The target was PCu(A)C, a copper chaperone from an uncultured Campylobacter species; the sequence used may be just one domain of it. The site spanned several strands, including an exposed strand edge, and the neighbouring loops.

Target sequence: MIKKSMFIFGLLSSFIFANDIRISDAFAFESPTNSKHGAVFLKIENVGDKDINLIKASSNISDNVELHTHSDENGVIRMIKVDKMTIKAKSSLELKPKHEHIMLLNLKRPITKSTKIQLQLAFDNKSIVTVRNIAIKSR

Starting 70-residue minibinder: DLEEEAELAAWAPIELMIVSPDEVPESGTESEDDVEVTYEPERLSPDRLRVIVRDEDGEVLERKILERVR

Computed backbone of the complex, before any changes:
């Protein structure tokens, strides 16, 4: 009887997976003139013991959100749509221009300093992380 | 370091331009005016832009190709 509480929550520590993902430094730029698209940049930290993959993103301001990576081979930069972004165990991934980023295609409205962006990140461990308070930077 | 941040900010709009392959780029699209460097994108094809990077004297610093891979 005295051992039941101790062992029960020990096994339930697997739900800590939702807390193993930390998002920081989230921002987007104000929309360029005539652009119908936007991008979100942020840092994803995996403090857990297993690799995780970001597999989908969604947003309140776009119905078509893509995950992108870049490669650079002798002055040719390839922007590549990917199905996932891997964040190694005990590591982080920084999304920024010229590197990985989240592309918001066909924005419902231009991004301005008053825009409130919400971003939902879905991971292959079934976690969904909602990102709020995305800073809007001037170009 | 501040120059790197300005470069990244100038590059972000160019990444937005390439995803619109059928749109004609606005003439004279340039990087941020608070950096000493300008970025001049030119669409070569629906999935390719040539980006010429110049200093404030107009000298070419870099020539890059941005290619979208679907």
């Amino acid at each position: 009887m005295i051992k039941k509480s101790m062992f029960i929550f020990g096994l339930l520590s697997s739900f800590i997976f939702a807390n193993d993902i930390r998002i920081s430094d989230a921002f987007a730029f104000e929309s360029p003139t005539n652009s119908k698209h936007g991008a979100v940049f942020l840092k994803i930290e995996n403090v857990g013991d297993k690799d995780i993959n970001l597999i989908k993103a969604s947003s309140n301001i776009s119905d078509n959100v893509e995950l992108h990576t870049h490669s650079d081979e002798n002055g040719v930069i390839r922007m590549i749509k990917v199905d996932k972004m891997t964040i190694k165990a005990k590591s982080s991934l920084e999304l920024k221009p010229k590197h990985e980023h989240i592309m918001l295609l066909n924005l419902k409205r231009p991004i301005t300093k008053s825009t409130k962006i919400q971003l939902q990140l879905a991971f292959d461990n079934k976690s969904i992380v909602t990102v709020r308070n995305i800073a809007i930077k001037s170009r | 370091d501040l120059e790197e941040e300005a470069e990244l900010a100038a590059w972000a709009p160019i990444e937005l331009m390439i995803v619109s392959p059928d749109e004609v780029p606005e003439s004279g699209t340039e990087s941020e005016d608070d950096v000493e460097v300008t970025y001049e994108p030119e669409r070569l094809s629906p999935d390719r832009l040539r980006v010429i990077v110049r200093d404030e004297d107009g000298e070419v610093l870099e020539r890059k190709i941005l290619e979208r891979v679907r």

The binder laid its first helix across the site and paired its fourth strand with the target's backbone from Gly75 to Lys81. All structures and binding outcomes here were computed, not observed in experiments. Each variant made one change to the binder and was compared with its parent, the best design up to that point.

The first change, p.Leu66Arg, replaced a fourth-strand leucine that rested against the target's Ile77. It was predicted to be detrimental to binding. No reliable pose emerged, but a charged group was probably a poor partner for that greasy isoleucine.

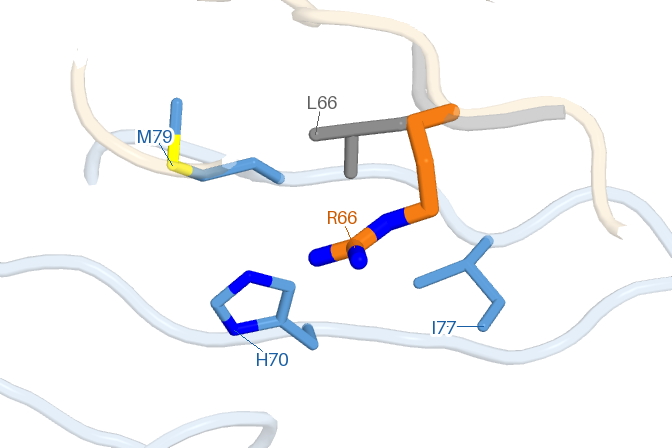
The p.Leu66Arg change near the target's His70, Ile77 and Met79, with the old side chain gray, the new one orange and target residues blue. Only one of the repeated predictions is pictured each time, with dashes for its possible hydrogen bonds; the discussion ignores those that don't recur across predictions.

In the helix, p.Leu16Ile altered a residue nestled among the target's Pro32, His37, Gly38 and Met103. With it, modelled binding appeared greatly diminished, and the binder's placement became uncertain. Isoleucine has the same atoms as leucine but branches closer to the backbone, a shape that may not have fitted this pocket.

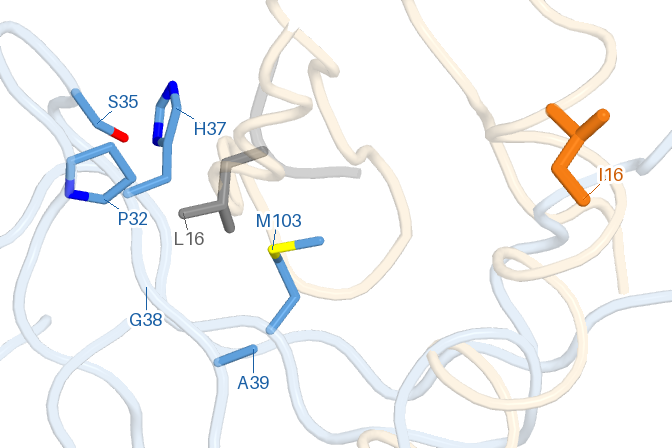
The p.Leu16Ile change among the target's Pro32, His37, Gly38 and Met103.

Back beside the target's Ile77, p.Leu66Thr introduced a small polar residue. The prediction had the binder holding on far less tightly, without a dependable pose. Threonine generally suits strands, so the likelier problem was the loss of leucine's nonpolar reach.

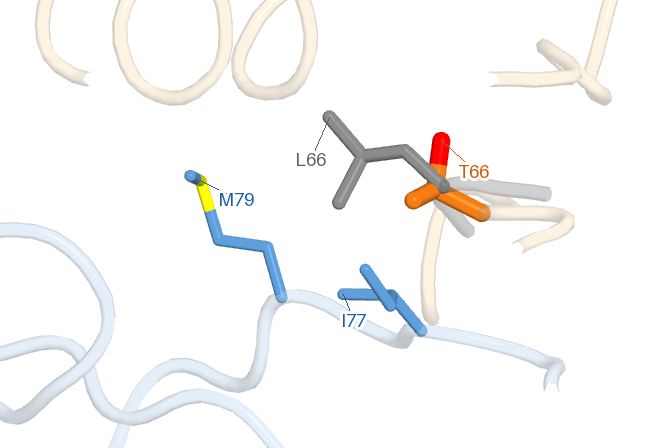
The p.Leu66Thr change beside the target's Ile77 and Met79.

On the same strand, p.Lys64Tyr removed a lysine that formed a salt bridge with the target's Asp72 and leaned on Ile77. The variant behaved in the model as a severely compromised binder and found no convincing position. Tyrosine could offer nonpolar surface, but presumably could not replace the flexible, positively charged link to the aspartate.

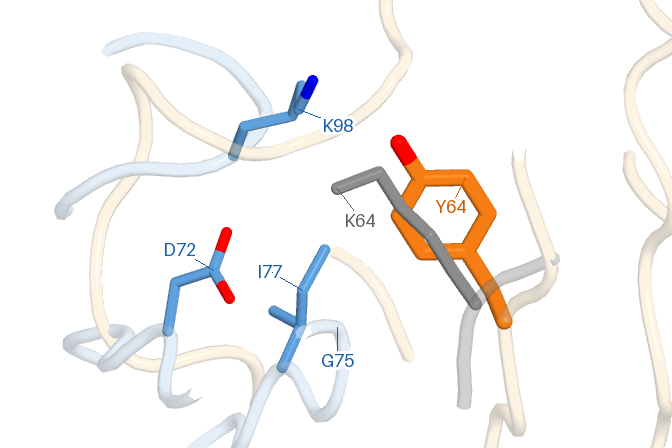
The p.Lys64Tyr change near the target's Asp72, Gly75 and Ile77.

The change p.Ile18Glu put an acid where a helix isoleucine had touched the target's Met79. The computed call was a large loss. The pose was too uncertain to read, though pressing a carboxylate against methionine would plausibly cost water contacts and return little.

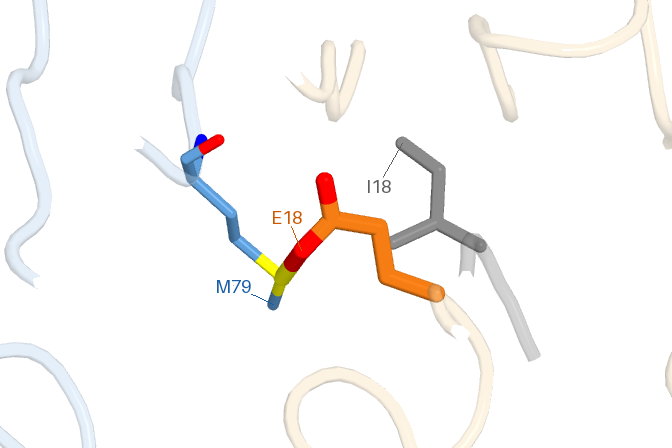
The p.Ile18Glu change next to the target's Met79.

Earlier in the helix, p.Leu8Met lengthened a side chain lying against the target's Lys96 and Pro97. This variant was predicted to engage the target about as strongly as the parent and was not kept. Methionine preserved those contacts and reached Phe27, while the binder's Glu5 paired with the target's Lys137 and its Arg68 met Met79. Extra contacts evidently did not guarantee a better prediction.

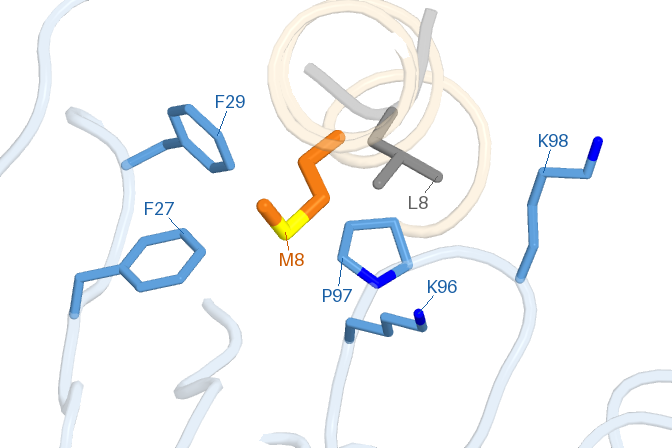
The p.Leu8Met change near the target's Phe27, Lys96 and Pro97.

Next door, p.Ala9Pro replaced an alanine that sat on the target's Phe29. It was computed to be detrimental, and the binder had no settled pose. Proline lacks the backbone NH that helical hydrogen bonding needs, so it may have distorted this stretch.

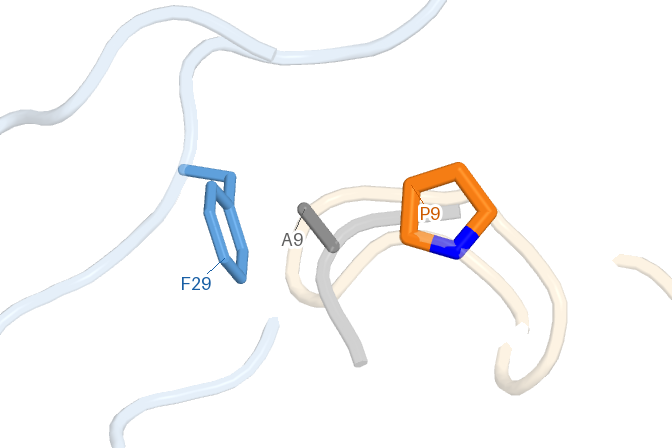
The p.Ala9Pro change beside the target's Phe29.

With p.Val69Leu, the change fell on a residue whose side chain touched the target's Arg78 and Ile80 and whose backbone hydrogen-bonded to Met79 and Lys81. Predicted binding appeared diminished, and the complex could not be modelled with confidence. Valine favors strands more than leucine does and may have held the end of the pairing better.

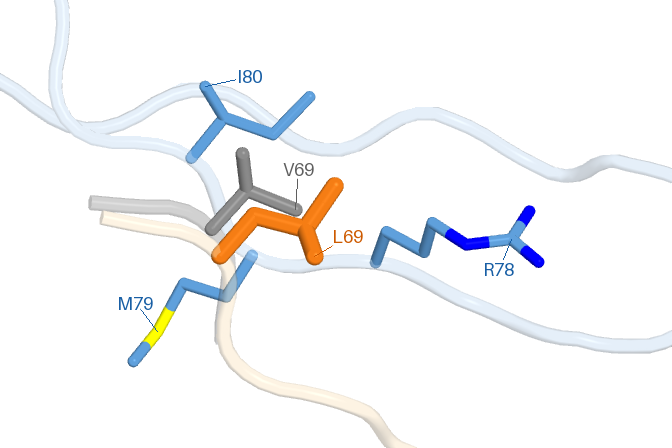
The p.Val69Leu change near the target's Arg78, Met79 and Ile80.

In the binder's second strand, p.Val35Ile enlarged a residue with no consistent target contact. The model had the binder gripping far more tightly, and this variant became the parent. Isoleucine made no consistent contact either. Elsewhere, the binder's Glu30 formed a salt bridge with the target's Arg139, and its Glu62 took over from Glu7 as the partner of the target's Lys98. The added methyl group may have adjusted the binder's own packing, but the contacts alone did not explain the gain.

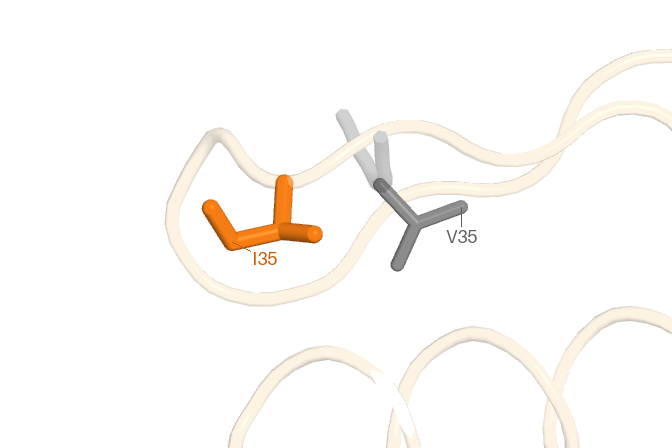
The p.Val35Ile change, with no target residue close enough to be drawn.

The change p.Pro13His replaced a helix proline that, in this parent, only grazed the target's Arg139. The variant behaved as an improved binder in the prediction and was carried forward, giving a parent with p.Val35Ile + p.Pro13His. Histidine lay against the target's Pro32 and Arg139 and hydrogen-bonded to the arginine, while the binder's Val19 gained contact with Met103. Fuller packing, or relieving the helix of a proline, could account for the improvement.

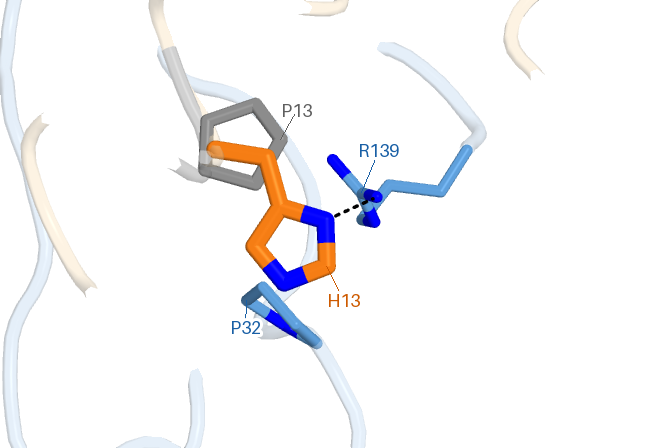
The p.Pro13His change beside the target's Pro32 and Arg139.

Then p.Arg68Ala shortened a fourth-strand arginine that lightly brushed the target's Glu66, Met79 and Leu105. The predicted call was a loss. Alanine kept only a faint touch on Met79, and the binder's Val19 drew away from Met103. Arginine may have supplied a loose attraction to the glutamate, although such marginal contacts left the reason uncertain.

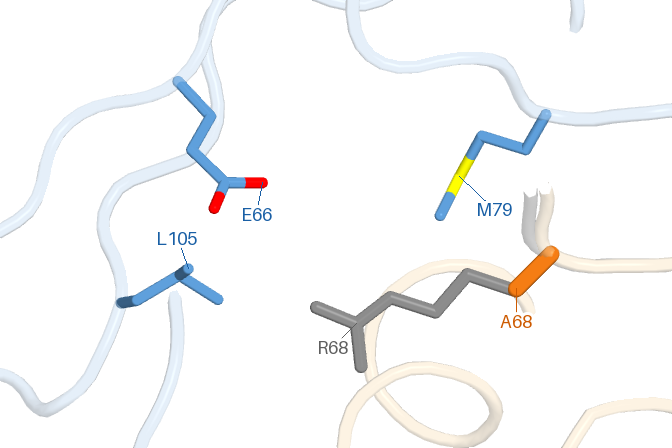
The p.Arg68Ala change near the target's Glu66, Met79 and Leu105.

In the helix, p.Glu15Trp replaced a glutamate that touched the target's Met79 and hydrogen-bonded to His70 and the Lys98 backbone. The variant was computed to engage the target less strongly than the parent. Tryptophan met Ile77, Met79, Lys98 and His101, hydrogen-bonding to that histidine, but the original hydrogen bonds vanished, as did the backbone link from the binder's Val69 to Lys81. The bulky ring probably traded away well-placed polar contacts and disturbed the strand pairing.

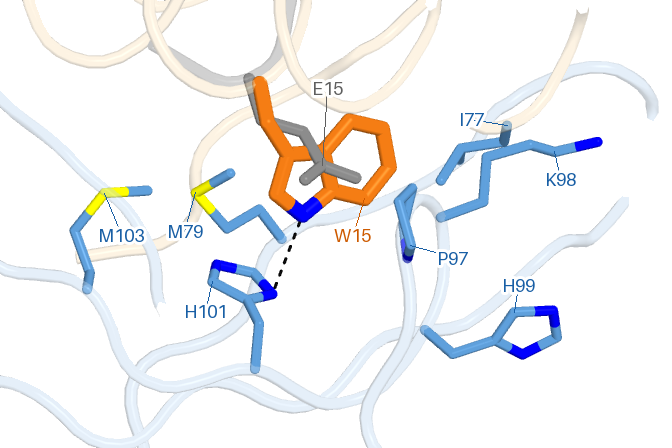
The p.Glu15Trp change among the target's Ile77, Met79, Lys98 and His101.

The change p.His13Ile revisited the residue that lay against the target's Pro32 and hydrogen-bonded to Arg139. It was predicted to be roughly neutral, so histidine stayed. Isoleucine still touched both residues but made no hydrogen bond, and the binder's Val19 lost contact with Met103. Neither interaction therefore seemed essential, pointing to packing or proline removal as the source of the earlier gain.

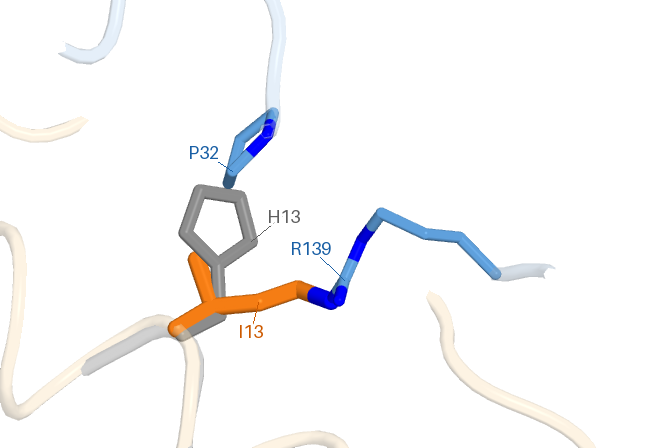
The p.His13Ile change beside the target's Pro32 and Arg139.

With p.Leu66Met, the leucine against the target's Ile77 became a methionine. Modelled binding appeared essentially unaffected, and the parent stood. Methionine settled against Met79 instead, while the binder's Glu15 touched His101 and its Glu62 approached the like-charged Asp72. Taken with arginine and threonine, this suggested that the position needed a sizeable nonpolar side chain, with some freedom of shape.

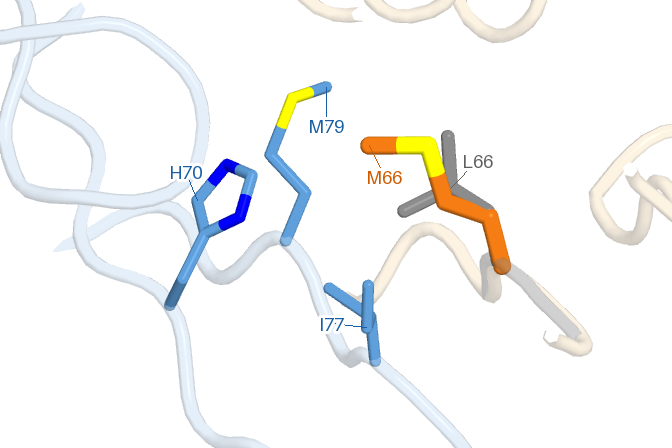
The p.Leu66Met change near the target's His70, Ile77 and Met79.

In the first strand, p.Glu30Gln neutralized the binder's partner for the target's Arg139. The prediction left the binder holding about as tightly, and the change was not adopted. Glutamine only skimmed the arginine, so the salt bridge was apparently dispensable and unlikely to explain the benefit of p.Val35Ile by itself.

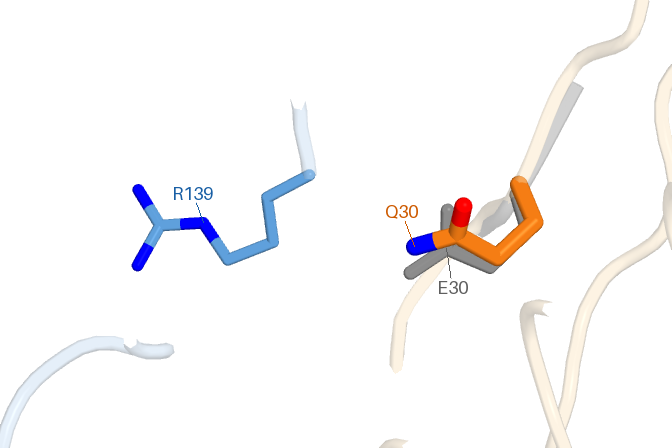
The p.Glu30Gln change next to the target's Arg139.

The change p.Glu7Asp shortened a helix glutamate that no longer had a lasting target contact. In the model, the variant behaved much like the parent and did not replace it. Aspartate formed a salt bridge with the target's Lys98, the binder's Tyr39 hydrogen-bonded to Arg139, and its Val19 left Met103. These exchanges seemingly added up to little.

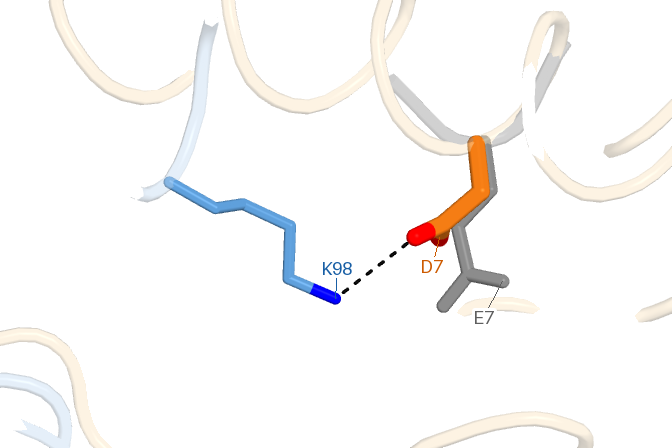
The p.Glu7Asp change next to the target's Lys98.

The best design overall was p.Val35Ile + p.Pro13His, with a confidently modelled interface and far better predicted binding than the starting design.

Final sequence: DLEEEAELAAWAHIELMIVSPDEVPESGTESEDDIEVTYEPERLSPDRLRVIVRDEDGEVLERKILERVR

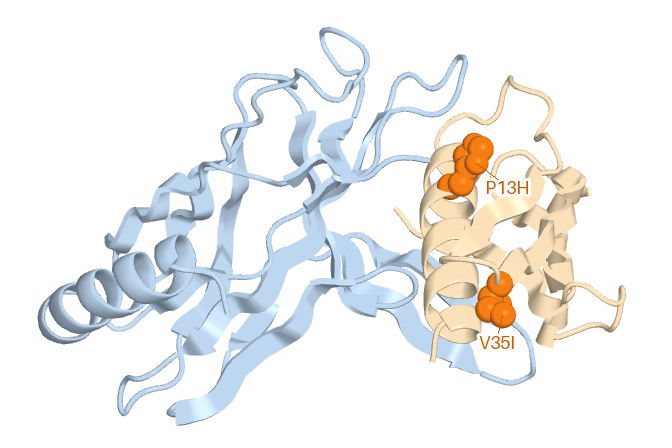
The final complex, with the target pale blue, the binder pale orange and the side chains changed from the start shown as orange spheres.

For this target, the predictions favored a closely fitted helix beside a paired strand. On the binder's helix, that meant leucine at 16 for the pocket around the target's His37 and Met103, nonpolar isoleucine at 18 against Met79, glutamate at 15 for His70 and the Lys98 backbone, and alanine at 9 against Phe29. Position 8 accepted leucine or methionine, and 13 accepted histidine or isoleucine. On the binder's strand, they favored lysine at 64 for the target's Asp72, leucine or methionine at 66, arginine at 68 and valine at 69, with the backbone pairing intact. Away from the interface, isoleucine was strongly preferred to valine at 35.

The predictions disfavored proline at binder positions 9 and 13, charged or small polar residues against the target's Ile77 and Met79 patch at 18 and 66, aromatic rings at 15 and 64, and even conservative swaps at 16 and 69. Gaining or losing a salt bridge through position 7 or 30 made little computed difference.